Engineer: This site on a DUF1330 domain-containing protein is largely helical, and it mixes acidic side chains that prefer water with hydrophobic ones that prefer cover. A nanobody has to accommodate both.

The target is: MAAFLIVHRRNITDSETLKEYAKGVESTIKAFGGEVVVRSDNFDVLEGHWTPGKKHVDSRPERITVVKFPDMPALKSWYDSDQYAEFKVIRQSSSDSDVVAVQGDDLR

The starting nanobody is: QVQLVESGGGLVQAGGSLRLSCAASGFTFEPYVMAWYRQAPGKEREWVAAIFRRLRLIKYADSVKGRFTISRDNAKNTVYLQMNSLKPEDTAVYYCYVYSGRQYWGQGTQVTVSA

Modelled complex:
Amino acid sequence: MAAFLIVHRRNITDSETLKEYAKGVESTIKAFGGEVVVRSDNFDVLEGHWTPGKKHVDSRPERITVVKFPDMPALKSWYDSDQYAEFKVIRQSSSDSDVVAVQGDDLR
Amino acid sequence: QVQLVESGGGLVQAGGSLRLSCAASGFTFEPYVMAWYRQAPGKEREWVAAIFRRLRLIKYADSVKGRFTISRDNAKNTVYLQMNSLKPEDTAVYYCYVYSGRQYWGQGTQVTVSA
Repeated sequence: MAAFLIVHRRNITDSETLKEYAKGVESTIKAFGGEVVVRSDNFDVLEGHWTPGKKHVDSRPERITVVKFPDMPALKSWYDSDQYAEFKVIRQSSSDSDVVAVQGDDLR
Repeated sequence: QVQLVESGGGLVQAGGSLRLSCAASGFTFEPYVMAWYRQAPGKEREWVAAIFRRLRLIKYADSVKGRFTISRDNAKNTVYLQMNSLKPEDTAVYYCYVYSGRQYWGQGTQVTVSA
């Protein structure tokens, strides 16, 4: 069953570097059978308490990314891979992120 | 065993210079990332500068850009931080960071900049 990486990114401090590396990171994702299905700054908060401009865990993310992997082992292998390593450090140094791996189920 | 040994810290007057060194040993693969972080008293550790080997990229925090230069000597597996035009707000413990399969941290070297 598919697994999903969900990233909420806040306080992006170096958007030019992150744009450059967003292009490069996708090849590392594809190498582990993954695909980016969402990467967006354009989303609406329909319910909840995210507030714009605040620097805390309740602030609205500046970007939401969703990456689909064929399974959880593939996702975790990519996350810990040498191929992703430099991009991981770039993300961590250029923003505050919540990064979760979500086990998908067989919904139809 | 992986070892990171920082040196070159000390006391310096504002406007002065210091050069930090971090000798890295015990890696089975050449490190992908070599970086410096710092932590001032009562503050969280913050990133200062990094070399990304595979991406051929060098990054600096805005607060040190133009004053600090990170470099490496591949033959010695050593990373340097040249710190010029030092300010009292640069006072911190400076930590060497290496990523090679996992994160490795040095024990830190104290830099103190007096007014």

Analyst: All structures here are predicted, and each outcome comes from comparing computed interfaces, with nothing measured. Numbering is sequential along each chain, not an antibody scheme.

Engineer: The first variant is Tyr32Ile+Leu55Val+Lys59His. In CDR1, Tyr32 hydrogen bonds to target Asp82 and touches Glu86. In CDR2, Leu55 lies against target Tyr21, Glu86 and Phe87, and Lys59 forms a salt bridge with target Asp14. Is this tolerated without loss of affinity?

Analyst: No, predicted affinity falls steeply. The variant has no reliable binding pose, so its contacts are unknown. Losing the hydroxyl and the charge may matter, but the mutations cannot be judged separately.

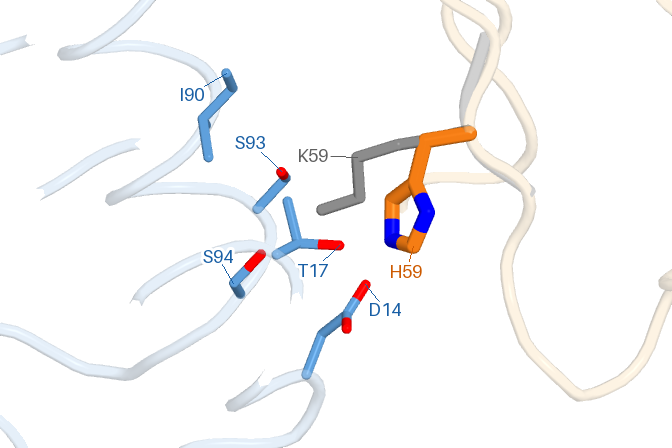
Lys59His is overlaid on the earlier pose near target Asp14 and Ser93, with the old side chain gray, the new one orange and target residues blue. Only one of the repeated predictions is pictured each time, with dashes for its possible hydrogen bonds; a bond that most other predictions lack is treated as absent in the text.

Engineer: Leu57 in CDR2 rests on target Tyr21. If the starting design acquires Leu57Tyr, which way does binding move?

Analyst: Downward, the prediction says, with no dependable placement. A rigid, polar-tipped ring may fit here less easily than leucine.

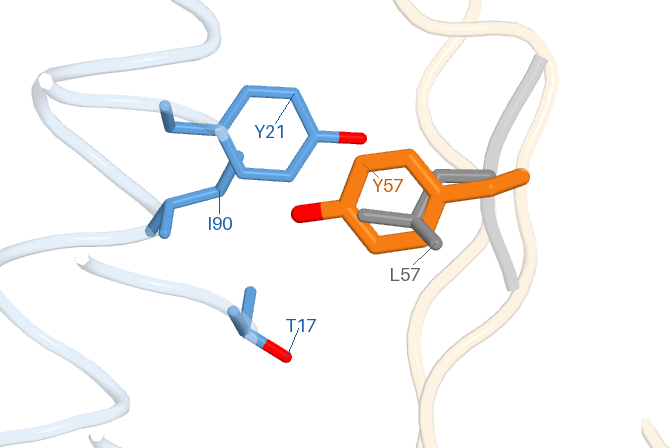
Leu57Tyr is overlaid on the earlier pose beside target Thr17, Tyr21 and Ile90.

Engineer: Leu55Met+Tyr97Pro+Tyr99Arg changes the leucine on target Tyr21 and two CDR3 tyrosines, the first grazing target Val89, the second covering target Ala85. Does it favour binding or disfavour it?

Analyst: It disfavours predicted binding, and the pose is uncertain. Proline could distort the base of CDR3, though any of the three may contribute.

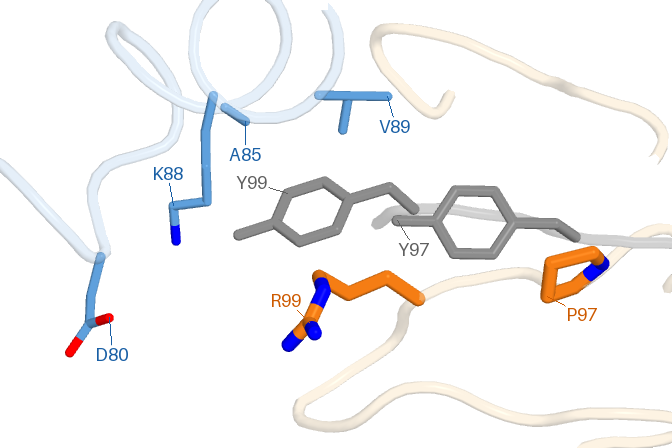
Tyr97Pro+Tyr99Arg is overlaid on the earlier pose near target Ala85, Lys88 and Val89.

Engineer: Arg54 in CDR2 leans on target Glu86 and hydrogen bonds to it through its own backbone. Could Arg54Tyr give a tighter hold?

Analyst: No, a looser hold is expected, with no trustworthy contacts to inspect. Tyrosine could keep a backbone bond, so the missing charge beside glutamate is a plausible cause.

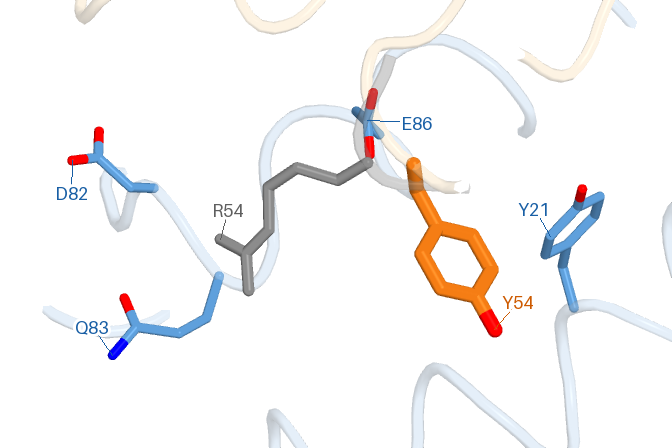
Arg54Tyr is overlaid on the earlier pose near target Tyr21, Asp82 and Glu86.

Engineer: Does Arg54Trp, at that same contact with target Glu86, give better affinity than the starting design has?

Analyst: No, computed affinity is poorer and the pose unresolved. Neither aromatic substitutes for arginine, which suggests that charge or flexibility counts for more here than ring surface.

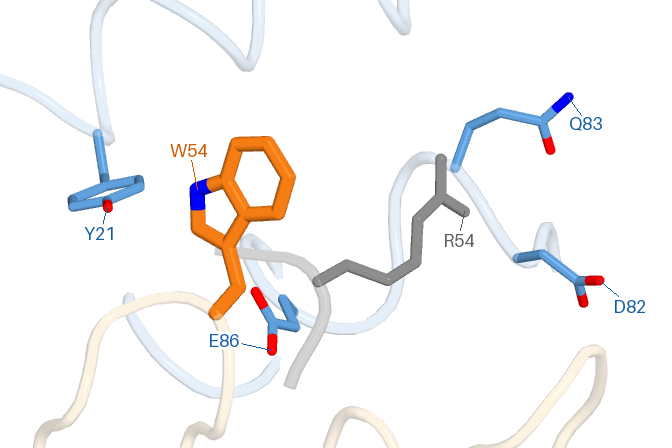
Arg54Trp is shown with target Tyr21, Asp82, Gln83 and Glu86.

Engineer: Phe52 in CDR2 sits against target Glu86, Val89 and Ile90. How does Phe52Lys compare with the best design so far?

Analyst: It is predicted to underperform by a wide margin, without a clear pose. Lysine might pair with the glutamate, but it probably makes a poor cover for valine and isoleucine.

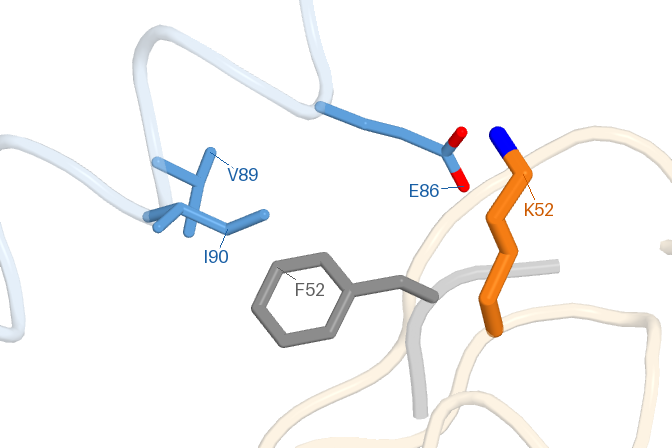
Phe52Lys is overlaid on the earlier pose against target Glu86, Val89 and Ile90.

Engineer: Tyr32Asn+Phe52Arg+Arg54Glu replaces three residues that all touch target Glu86. Is affinity preserved?

Analyst: No, modelled affinity drops, and the contacts cannot be assigned. The binder's Glu54 could repel target Glu86, but two aromatic rings disappear as well.

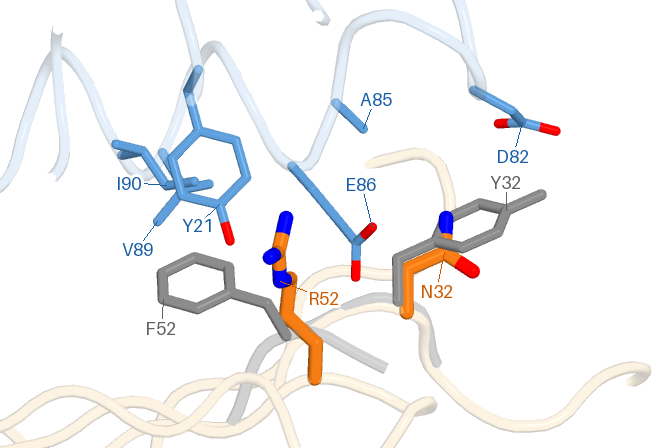
Tyr32Asn+Phe52Arg is overlaid on the earlier pose near target Asp82, Glu86 and Val89.

Engineer: Phe52Lys+Leu55Tyr+Gly101Tyr alters the contacts with target Val89 and Tyr21, plus a CDR3 glycine that brushes target Asp82. Is binding favoured?

Analyst: It is strongly disfavoured in the prediction, with no settled pose. Phe52Lys alone already causes a large drop, so this says little about either tyrosine.

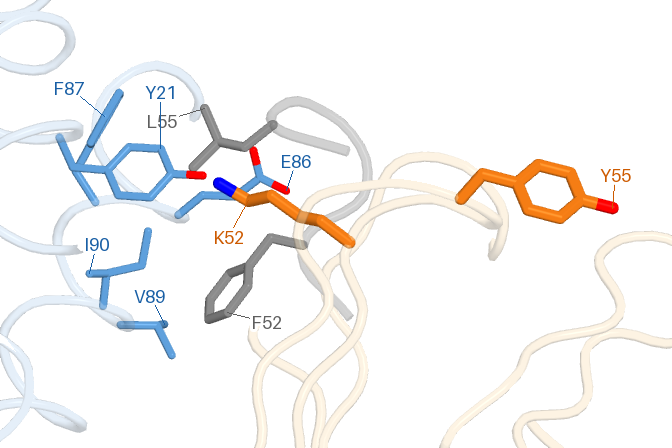
Phe52Lys+Leu55Tyr is overlaid on the earlier pose near target Tyr21, Glu86 and Ile90.

Engineer: Tyr32Arg+Phe52Asn+Tyr97Phe changes the ring on target Asp82, the ring on target Ile90 and the ring just reaching target Val89. Could it tighten the hold?

Analyst: No, the computed hold is looser and the placement doubtful. Small, polar asparagine may leave the hydrophobic patch uncovered, although its effect is not isolated.

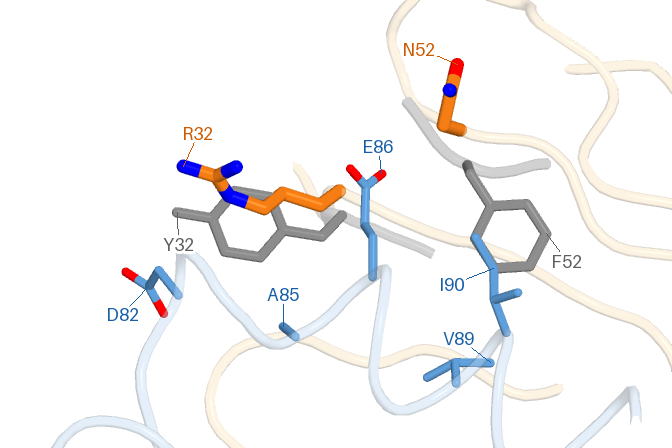
Tyr32Arg+Phe52Asn is overlaid on the earlier pose near target Asp82, Glu86 and Val89.

Engineer: Arg54Gly+Leu55Ile+Leu57Ile reworks the CDR2 stretch facing target Glu86 and Tyr21. Does it give better affinity?

Analyst: No, poorer affinity is predicted, and no convincing pose emerges. Glycine removes a charge and loosens the loop, while isoleucine branches closer to the backbone than leucine. Either could disturb the fit.

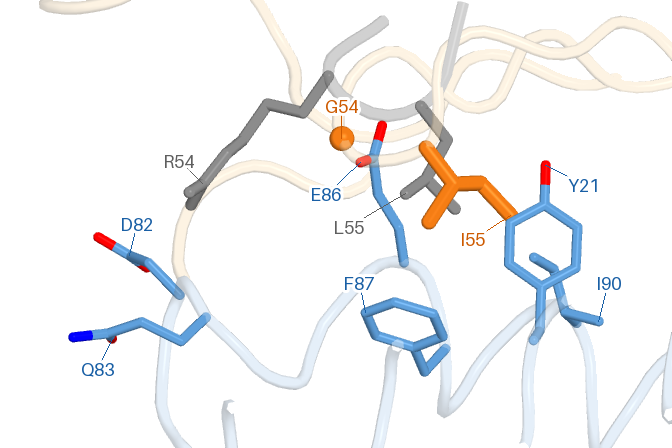
Arg54Gly+Leu55Ile is overlaid on the earlier pose near target Tyr21, Glu86 and Phe87.

Engineer: Evaluate Phe52Arg alone, replacing the ring on target Glu86, Val89 and Ile90.

Analyst: It is expected to fall far short of the starting design, and its contacts are undetermined. As with lysine, charge seems ill suited to this patch. The triple variant containing Phe52Arg fares less badly, which remains unexplained.

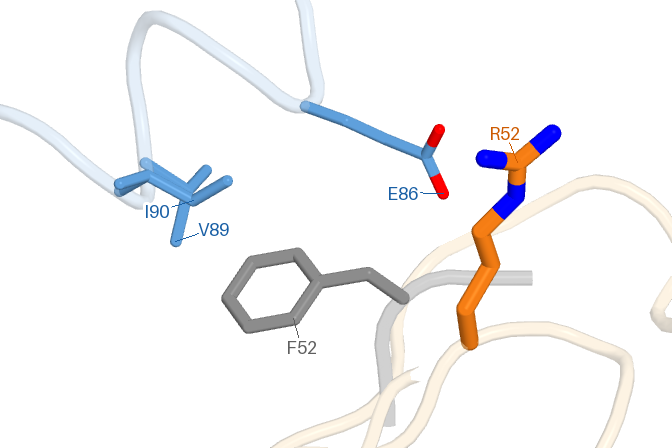
Phe52Arg is overlaid on the earlier pose against target Glu86, Val89 and Ile90.

Engineer: Tyr99Arg alone replaces the CDR3 ring lying on target Ala85. Is it tolerated?

Analyst: No, predicted affinity declines, with no reliable pose. Despite the acids nearby, a ring over alanine's methyl group may be worth more than an added positive charge.

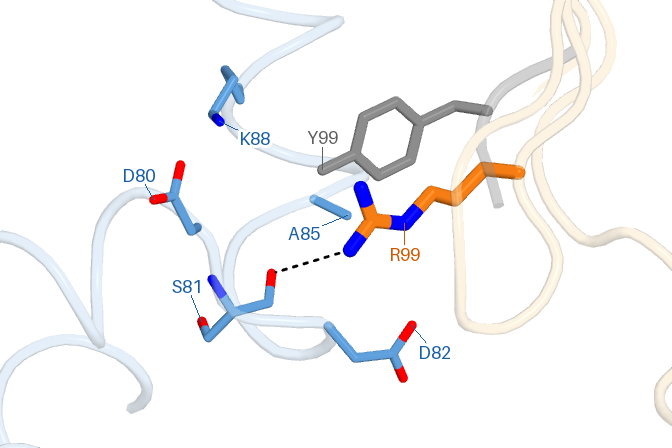
Tyr99Arg is shown with target Asp80, Asp82, Ala85 and Lys88.

Engineer: The binder's Leu55 touches target Tyr21, Glu86 and Phe87, and its backbone hydrogen bonds to that glutamate. With Leu55Trp, which way would binding move?

Analyst: Sharply upward in the prediction, making this the best design so far. Trp55 itself only skims target Glu86 and Ile90, but the nanobody shifts. Framework Tyr37 now hydrogen bonds to target Gln92, and both it and framework Trp47 press against that glutamine. The binder's Tyr32 stops packing against target Asp82 and Glu86, and its Val33 leaves target Val89. The gain probably comes from this repositioning more than from the tryptophan's own contacts.

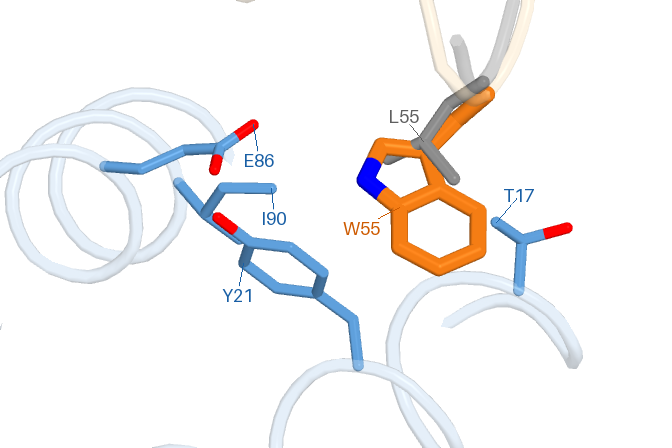
Leu55Trp is shown near target Tyr21, Glu86 and Ile90, with the old binder overlaid on the new pose.

Engineer: On that design, Arg53Leu+Trp55Leu+Arg56Gly replaces the lightly touching tryptophan and two CDR2 arginines with no lasting target contact. Does it favour binding or disfavour it?

Analyst: It favours predicted binding and becomes the best design so far. The restored Leu55 lies on target Thr17 and Tyr21. The binder's Arg54 gains a hydrogen bond to target Tyr21, and its Leu57 reaches target Thr17. Leu53 and Gly56 make no steady contact, so they may act through the loop's shape or charge, but no single mutation can take the credit.

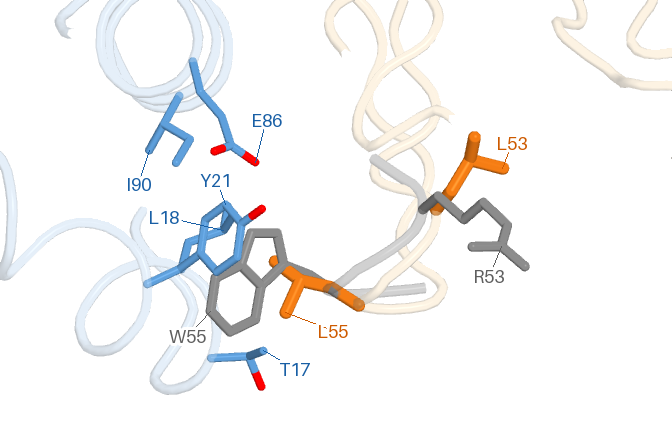
Arg53Leu+Trp55Leu is shown with target Thr17, Leu18, Tyr21 and Glu86.

Engineer: With those carried forward, take Leu57Glu+Tyr99Phe+Arg102Gly. Leu57 now covers target Thr17 and Leu18. Tyr99 rests on target Ala85 and Glu86 and hydrogen bonds to the backbone of target Asp82, a residue that CDR3's Arg102 also touches. Could the hold tighten?

Analyst: No, the modelled hold is much looser. Glu57 hydrogen bonds to target Ser15 and still touches Leu18. Phe99 keeps the packing without the hydrogen bond, and Gly102 hardly reaches target Asp82. The binder's Arg54 loses its hydrogen bond to target Tyr21 and its salt bridge with target Glu86, and its Val33 leaves that glutamate too. These losses probably add up.

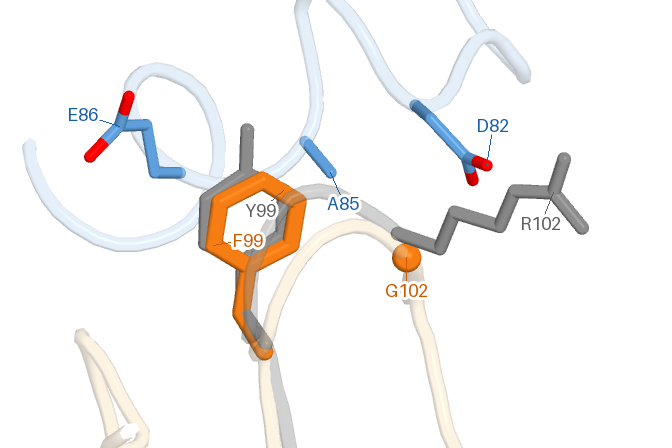
Tyr99Phe+Arg102Gly is shown with target Asp82, Ala85 and Glu86.

Engineer: Does Leu57Glu alone, at the contact with target Thr17 and Leu18, give better affinity than the best design so far?

Analyst: No, computed affinity is poorer, though less so than with all three mutations. Glu57 touches and hydrogen bonds to target Thr17 but no longer covers Leu18. Target Tyr21 loses its hydrogen bond with the binder's Arg54 and its packing with the binder's Leu55. The new polar contact apparently cannot repay the disturbance across CDR2.

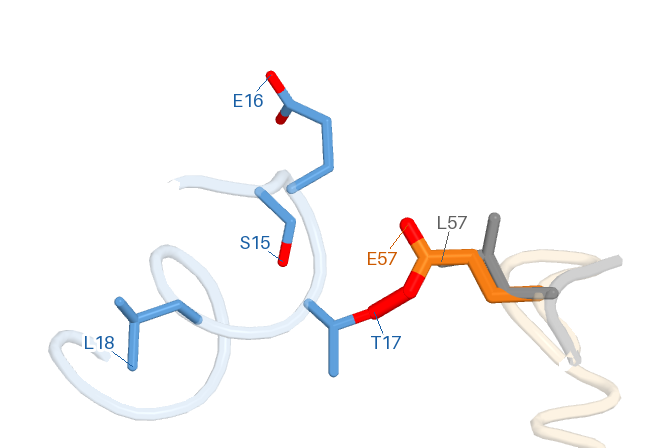
Leu57Glu is shown with target Ser15, Glu16, Thr17 and Leu18.

Engineer: Met34 in CDR1 has no consistent target contact. How does Met34Leu compare with the best design so far?

Analyst: It is predicted to roughly match it and is not kept. Leu34 also stays clear of the target. The binder's Leu55 and Leu57 lose contact with target Thr17, which suggests that those particular contacts matter little.

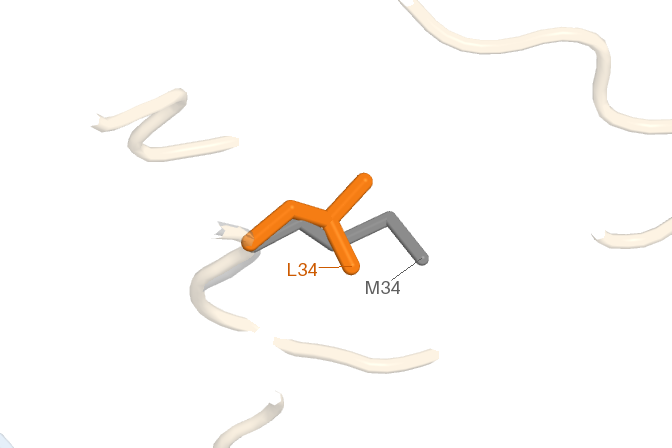
Met34Leu is shown with no target residue close enough to draw.

Engineer: Which design is best overall?

Analyst: The one carrying Arg53Leu+Arg56Gly, with position 55 back to leucine. Its predicted binding is far better than the starting design's, with moderate confidence in the interface.

Its sequence is: QVQLVESGGGLVQAGGSLRLSCAASGFTFEPYVMAWYRQAPGKEREWVAAIFLRLGLIKYADSVKGRFTISRDNAKNTVYLQMNSLKPEDTAVYYCYVYSGRQYWGQGTQVTVSA

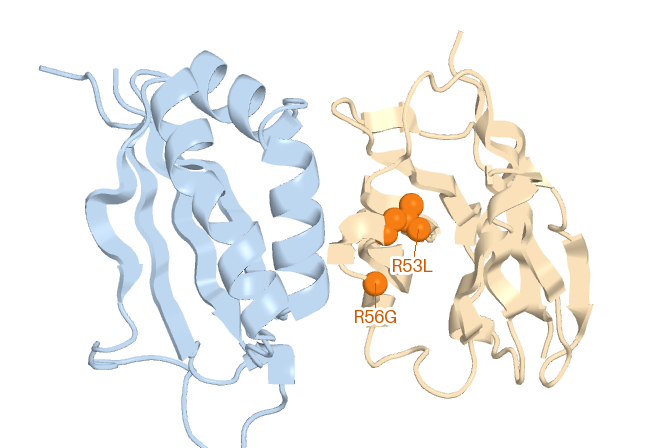
The whole final complex shows the target in pale blue and the binder in pale orange, with side chains that differ from the start as orange spheres.

Engineer: What does this target want from a binder?

Analyst: The predictions favour hydrophobic cover with well-placed polar partners. In CDR2, that means the ring of Phe52 over target Val89 and Ile90, leucines at 55 and 57 against target Tyr21 and Leu18, and a positive Arg54 linking target Glu86 and Tyr21. In CDR3, Tyr99 supplies a ring for target Ala85 and a hydrogen bond to the backbone of target Asp82. Framework Tyr37 and Trp47 engage target Gln92.

They disfavour a positive charge at binder positions 52 or 99, aromatics at 54, and glutamate or tyrosine at 57, so the target's acids are no reason to add arginine everywhere. Both predicted gains come from CDR2 mutations that also change contacts elsewhere, so each mutation is best judged across the whole interface.